Target, a response regulatory domain-containing protein from Rubrobacteraceae: MERMEADSKPRVLLANEPRSYRQAIASVLRSLRPELEVKEMEPGALDRELRRSVPQLVICSRATPAVRGTAPAWVELYTDHGPLSSVAIGKETSTVSEIDLADILLIVDRAMAR

Starting design, a 79-residue minibinder: MSKKERERERVREVTREALEKVKAGESEATEDEIETVAFLILFAYPGFSLNELAKMIETGDPIYLRIYNKLEELYKENQ

Folding the sequences together gives this model.
Amino acid sequence: MERMEADSKPRVLLANEPRSYRQAIASVLRSLRPELEVKEMEPGALDRELRRSVPQLVICSRATPAVRGTAPAWVELYTDHGPLSSVAIGKETSTVSEIDLADILLIVDRAMAR
Amino acid sequence: MSKKERERERVREVTREALEKVKAGESEATEDEIETVAFLILFAYPGFSLNELAKMIETGDPIYLRIYNKLEELYKENQ
Repeated sequence: MERMEADSKPRVLLANEPRSYRQAIASVLRSLRPELEVKEMEPGALDRELRRSVPQLVICSRATPAVRGTAPAWVELYTDHGPLSSVAIGKETSTVSEIDLADILLIVDRAMAR
Repeated sequence: MSKKERERERVREVTREALEKVKAGESEATEDEIETVAFLILFAYPGFSLNELAKMIETGDPIYLRIYNKLEELYKENQ
């Protein structure tokens, strides 16, 4: 699988838990942003995938040091199982209270505009 | 209407389509599919009320009871 990625679709990795929420997010993104390449994976595979290819956005439940150090944008959903999610785009980090799917769509748009 | 409100309406349309697919599959719908639709409802409709859930159950279709039970479970986890 490869690698000839010049001018390929912008890629979003989904590695959040639980799997069914990941699937819900993927369903929305594939339907409403068909220009994206959406790849779902288990959280344990995330760091390995980042070493293979850097996506434009990672959506996860725990932003590992590899995610924080490698991805140009990432979302950590419901940090510490609380109501706040963390969003990083470039060098700016912010929080979103009770993030919903519309919030995720707008964050994706911001990440892709970079 | 704000951009977020417009996107919220589009998400709700995706959610309604997913719900109709699960309903059409009835007893063939997997627990995974039920949970996915439940997550769509939960995060497409902030403030989704118990009255809307009750209407789903009043139809008598057992698929809505499965969705209702999952929503109730998820609602506790996210409140």

The target site comprised helical residues from Arg19 to Leu32 and from Leu101 to Asp109, together with neighboring loop residues such as Pro18, Arg33 and Asp100. The binder met it mainly through its first two helices. All structures and outcomes described here were computed from models of the interface, and none was measured.

## Mutant 1: K4V

Binder Lys4 packed on target Ala102 and Leu106 and formed a salt bridge with Asp103. Under K4V, the predicted interaction was essentially unaffected. Valine retained only Leu106, suggesting that this salt bridge was dispensable. The starting design remained the best design so far.

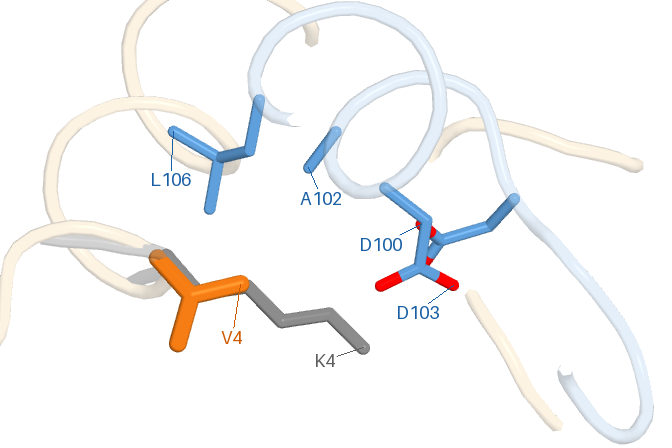
K4V near target Ala102, Asp103 and Leu106, with the old side chain gray, the new one orange and target residues blue. The close-ups each come from a single predicted structure, whose polar contacts are dashed; the text goes by what most predictions agree on, which may be fewer bonds.

## Mutant 2: V14M and E35K

Binder Val14 rested on target Val28 and Leu32, and binder Glu35 on target Ser20. The predicted binding verdict was strongly unfavorable. Methionine kept Val28 but traded Leu32 for Ser27 and Ser31, while lysine stayed on Ser20. Poorer hydrophobic packing or the charge reversal could have been responsible.

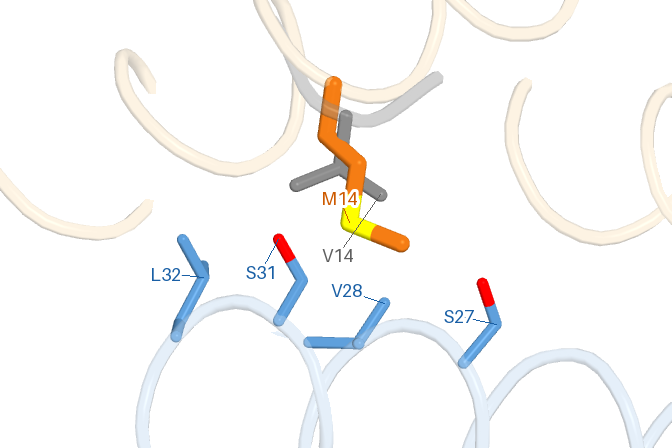
V14M beside target Ser27, Val28, Ser31 and Leu32.

## Mutant 3: E35T and A44N

Binder Glu35 lay against target Ser20, and binder Ala44 grazed target Leu101. This mutant was predicted to bind much worse. Threonine still reached Ser20, asparagine had no steady partner, and binder Phe43 lost its backbone hydrogen bond to target Leu101. Either edit may have unsettled helix 2.

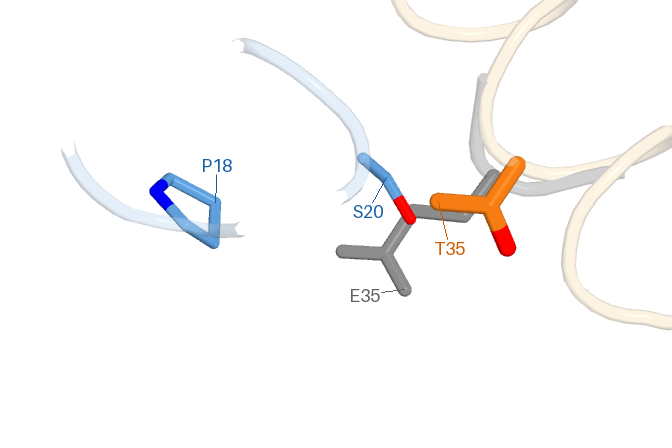
E35T beside target Pro18 and Ser20.

## Mutant 4: D32T and E35N

Binder Asp32 formed a salt bridge with target Arg19, near the contact between binder Glu35 and target Ser20. With these edits, the modelled interaction was disfavored. Threonine only brushed Arg19 and Gln23, and asparagine hardly reached Ser20, so this end of the interface probably loosened.

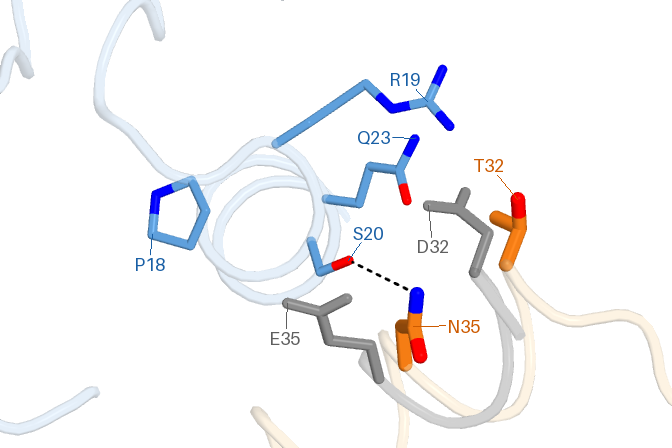
D32T and E35N near target Arg19, Ser20 and Gln23.

## Mutant 5: V11Y and F43W

Binder Val11 packed on target Val28 and Leu101. Binder Phe43 touched target Tyr21, Tyr78, Asp100 and Leu101, and its backbone hydrogen-bonded to that of Leu101. The computed verdict was strongly unfavorable. Tyrosine added target Ala102, but tryptophan lost Tyr78 and the hydrogen bond. Together, the larger rings may have crowded Leu101.

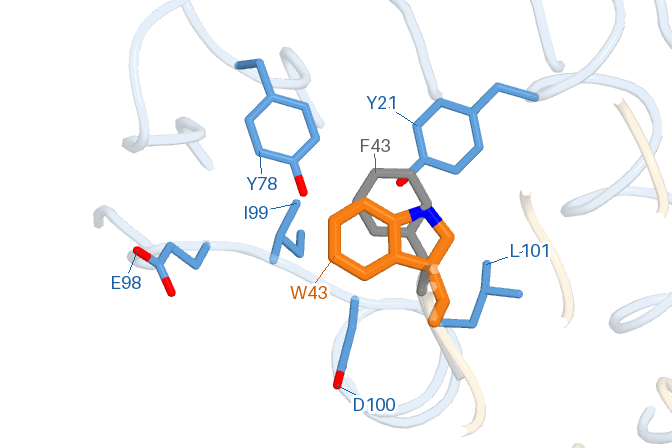
F43W among target Tyr21, Tyr78, Asp100 and Leu101.

## Mutant 6: K3R and D32R

Binder Lys3 touched target Leu106 and paired with Asp109, while binder Asp32 paired with target Arg19. The mutant was predicted to bind about as well as before and was not kept. Arg3 preserved both contacts, though near the like charge of target Arg33. Binder Arg32 faced target Arg19 but packed on Gln23, perhaps offsetting the lost salt bridge.

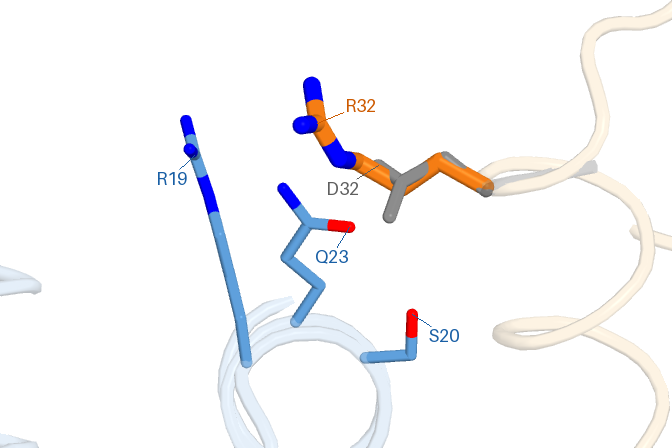
D32R near target Arg19, Ser20 and Gln23.

## Mutant 7: F43V

Binder Phe43 spanned target Tyr21, Tyr78, Asp100 and Leu101. Under F43V, the predicted interaction was disfavored. Valine kept only its packing on Leu101, without the backbone hydrogen bond, and binder Thr36 and Phe39 lost target Ala24 and Pro18, respectively. A side chain branched so close to the backbone may have shifted the helix.

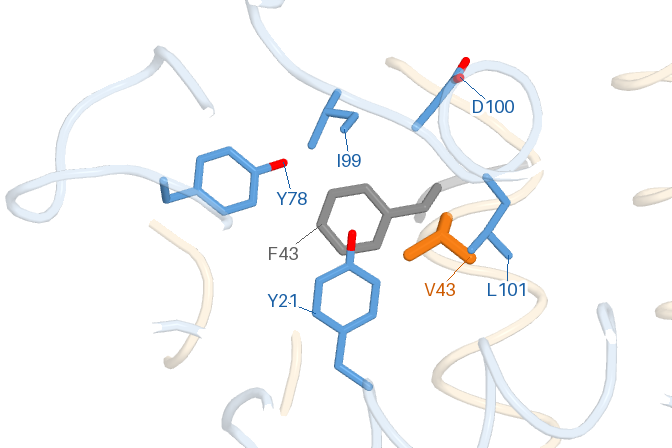
F43V near target Tyr21, Tyr78, Asp100 and Leu101.

## Mutant 8: D32S and L40V

Binder Asp32 paired with target Arg19, and binder Leu40 sat on target Ala24. The predicted verdict was strongly unfavorable. The complex could not be modelled with confidence, leaving no reliable contacts to interpret. Shortening either side chain may have removed needed support.

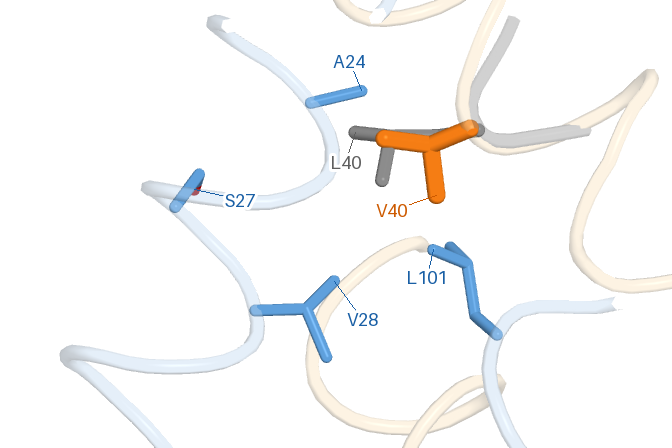
L40V near target Ala24, Ser27, Val28 and Leu101.

## Mutant 9: E7N and E35Q

Binder Glu7 formed a salt bridge with target Arg33 and packed on Leu105, close to the like charge of Asp109. Binder Glu35 touched target Ser20. Predicted binding was worse. Asparagine packed on target Ala102 and Leu105 without the salt bridge, and glutamine kept Ser20. Either lost charge could have mattered; every mutant replacing Glu35 fared worse, but each carried a second edit.

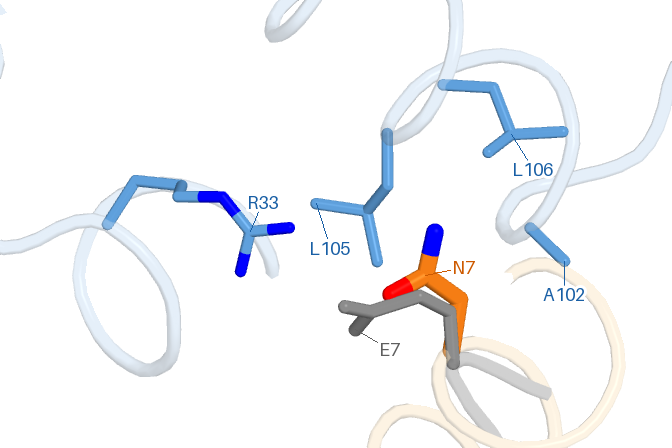
E7N near target Arg33, Ala102, Leu105 and Leu106.

## Mutant 10: L40F and A44V

Binder Leu40 contacted target Ala24, and binder Ala44 lay just within reach of target Leu101. With both enlarged, the modelled interaction was strongly disfavored. No dependable binding arrangement emerged, possibly because this face of helix 2 had little room for added bulk.

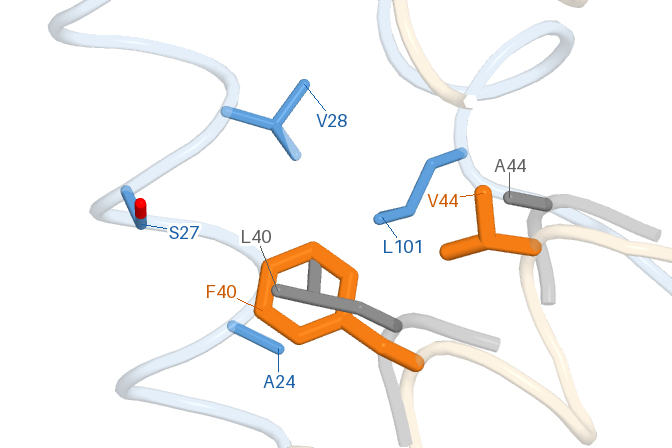
L40F and A44V near target Ala24, Val28 and Leu101.

## Mutant 11: R8A

Binder Arg8 formed a salt bridge with target Asp100. For R8A, the predicted verdict was neutral, and the edit was not kept. Alanine only skimmed target Ala102, but binder Lys4 took up the pairing with Asp100, which likely compensated.

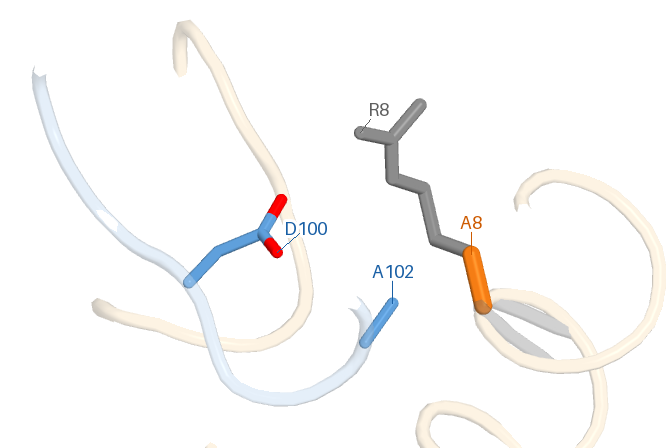
R8A near target Asp100 and Ala102.

## Mutant 12: A29V and F43N

Binder Ala29, in a loop, had no steady target contact, while binder Phe43 lay among target Tyr21, Tyr78, Asp100 and Leu101. This mutant was predicted to bind better and became the best design so far, carrying both edits forward.

Val29 also stayed clear of the target. Asn43 gave up the other partners but kept the packing and backbone hydrogen bond with Leu101, although that bond did not recur in later models. Binder Glu7 gained target Ala102. The aromatic ring was evidently dispensable here, but neither edit could be credited separately.

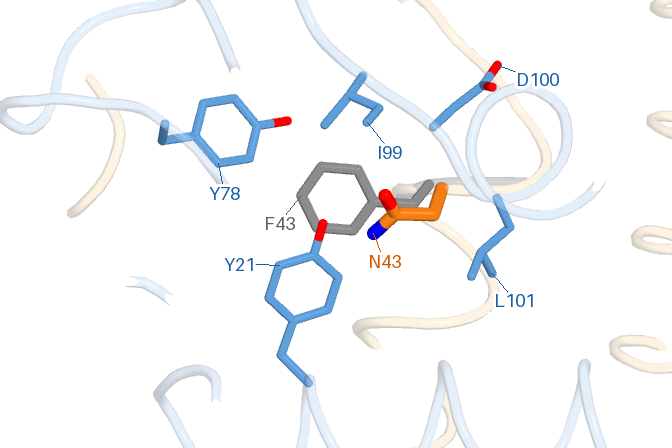
F43N near target Tyr21, Tyr78, Asp100 and Leu101.

## Mutant 13: E58D

Binder Glu58 sat in a loop with no lasting target contact. Under E58D, the predicted interaction was favored, and this became the best design so far. Aspartate also lay away from the target, so the contacts did not explain the gain.

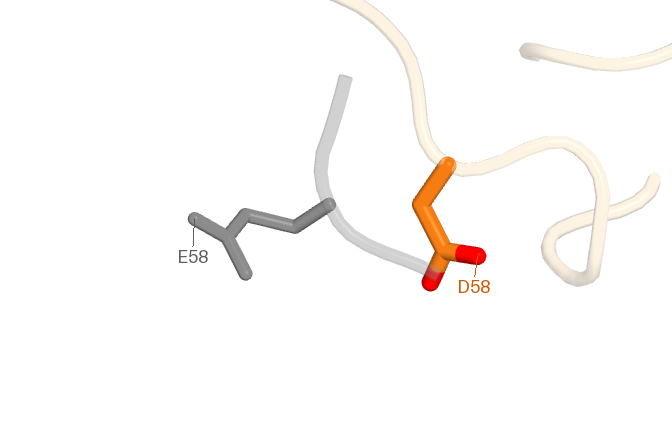
E58D, with no target residue close enough to be drawn.

## Mutant 14: K3E and N43Q

In the best design so far, binder Lys3 packed on target Leu106 and binder Asn43 on target Leu101. The computed binding verdict for this pair was unfavorable. Glutamate kept Leu106 but brought negative charge near target Asp109, and glutamine added target Tyr21. Charge repulsion or the longer amide could have accounted for the loss.

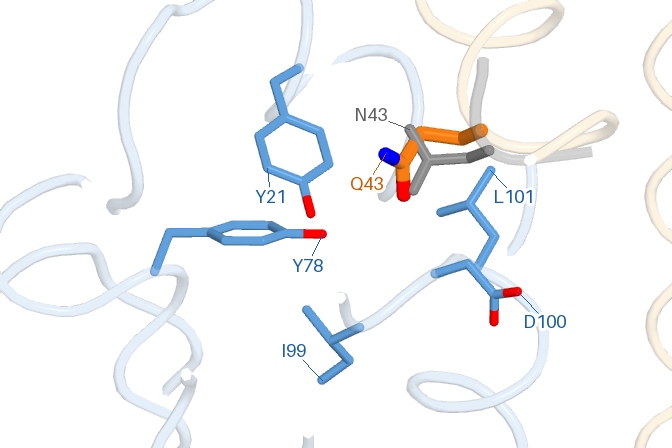
N43Q near target Tyr21 and Leu101.

## Mutant 15: K3M and T36Y

Binder Lys3 touched target Leu106, and binder Thr36 fitted against target Gln23 and Ala24. The mutant was predicted to bind much worse. Neither new residue held a steady contact, and binder Asp32 lost a hydrogen bond to target Gln23. Tyrosine may have been too large for threonine's place.

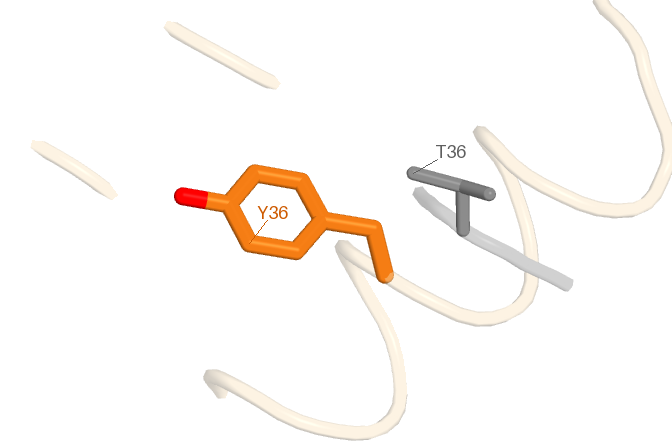
T36Y, with the earlier binder superimposed on the new pose and no target residue close enough to be drawn.

## Mutant 16: K3M and D32R

Binder Lys3 rested on target Leu106, while binder Asp32 paired with target Arg19 and hydrogen-bonded to Gln23. The predicted interaction was essentially unaffected, and neither edit was kept. Methionine only grazed Leu106, and arginine packed on Arg19 and Gln23 despite the like charge. Since K3M was tolerated here, T36Y was the likelier cause of the preceding loss.

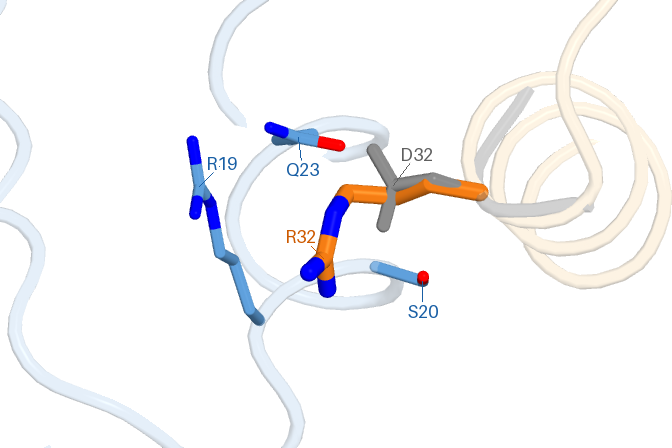
D32R beside target Arg19, Ser20 and Gln23.

## Mutant 17: L40F

Binder Leu40 packed on target Ala24. For L40F alone, the predicted verdict was strongly unfavorable. Phenylalanine lay on target Val28 instead, and binder Lys4 lost target Ala102. With the earlier losses involving valine and phenylalanine, this suggested that the position depended on leucine's size and shape.

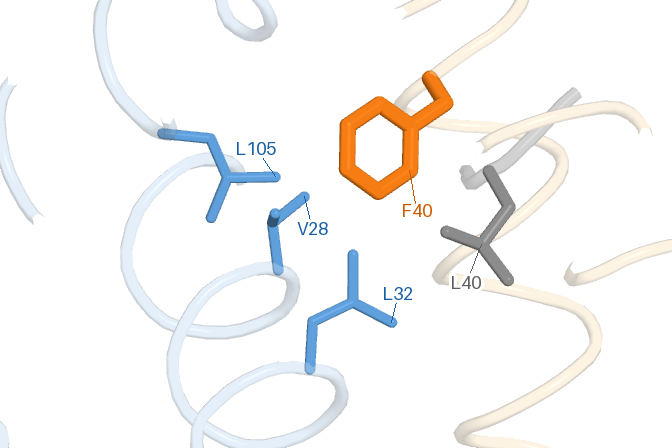
L40F near target Val28, Leu32 and Leu105, with the earlier binder superimposed on the new pose.

## Mutant 18: R10E and T15V

Binder Arg10 lay against target Leu32, while binder Thr15 had no steady partner. Predicted binding was about the same, and the edits were not kept. Glutamate still packed on Leu32 and valine stayed off the target, suggesting that the charge at position 10 mattered little.

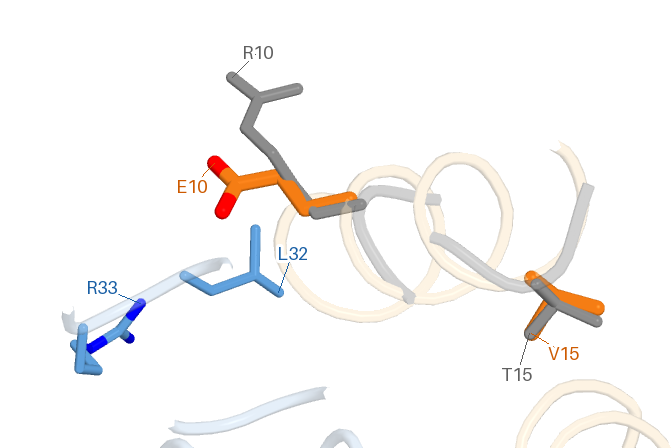
R10E and T15V, with target Leu32 and Arg33.

## Final design and site preferences

The best design overall was mutant 13, carrying A29V, F43N and E58D. It had a confidently modelled interface and was predicted to bind far better than the start.

Final sequence: MSKKERERERVREVTREALEKVKAGESEVTEDEIETVAFLILNAYPGFSLNELAKMIDTGDPIYLRIYNKLEELYKENQ

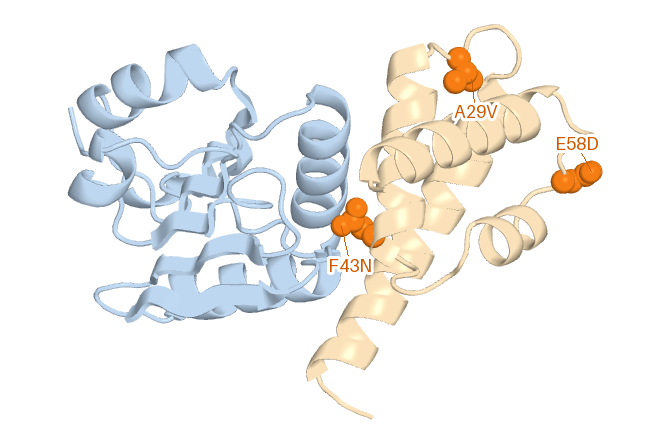
The final complex, with the target pale blue, the binder pale orange and side chains differing from the start as orange spheres.

On binder helix 2, the predictions favored Leu40 against target Ala24, the clearest preference, and a compact Thr36 against target Gln23 and Ala24. They also supported keeping Glu35 on target Ser20 and a small Ala44, although these were changed only in pairs. Asparagine at 43, against target Leu101, featured in the best design, whereas mutants with valine, glutamine or tryptophan there fared worse. Position 32 accepted aspartate or arginine beside target Arg19 and Gln23. Binder Phe39 covered target Pro18, Ser20 and Tyr21 but was never varied.

On helix 1, the predictions favored retaining small hydrophobic residues at 11 and 14 against target Val28, Leu32 and Leu101, and Glu7 opposite target Arg33, again on evidence from paired edits. Positions 3, 4, 8 and 10 were more tolerant, though an acid at 3, near target Asp109, appeared risky. Above all, the predictions argued against new aromatic bulk at binder position 40 and, less certainly, at 11 and 36.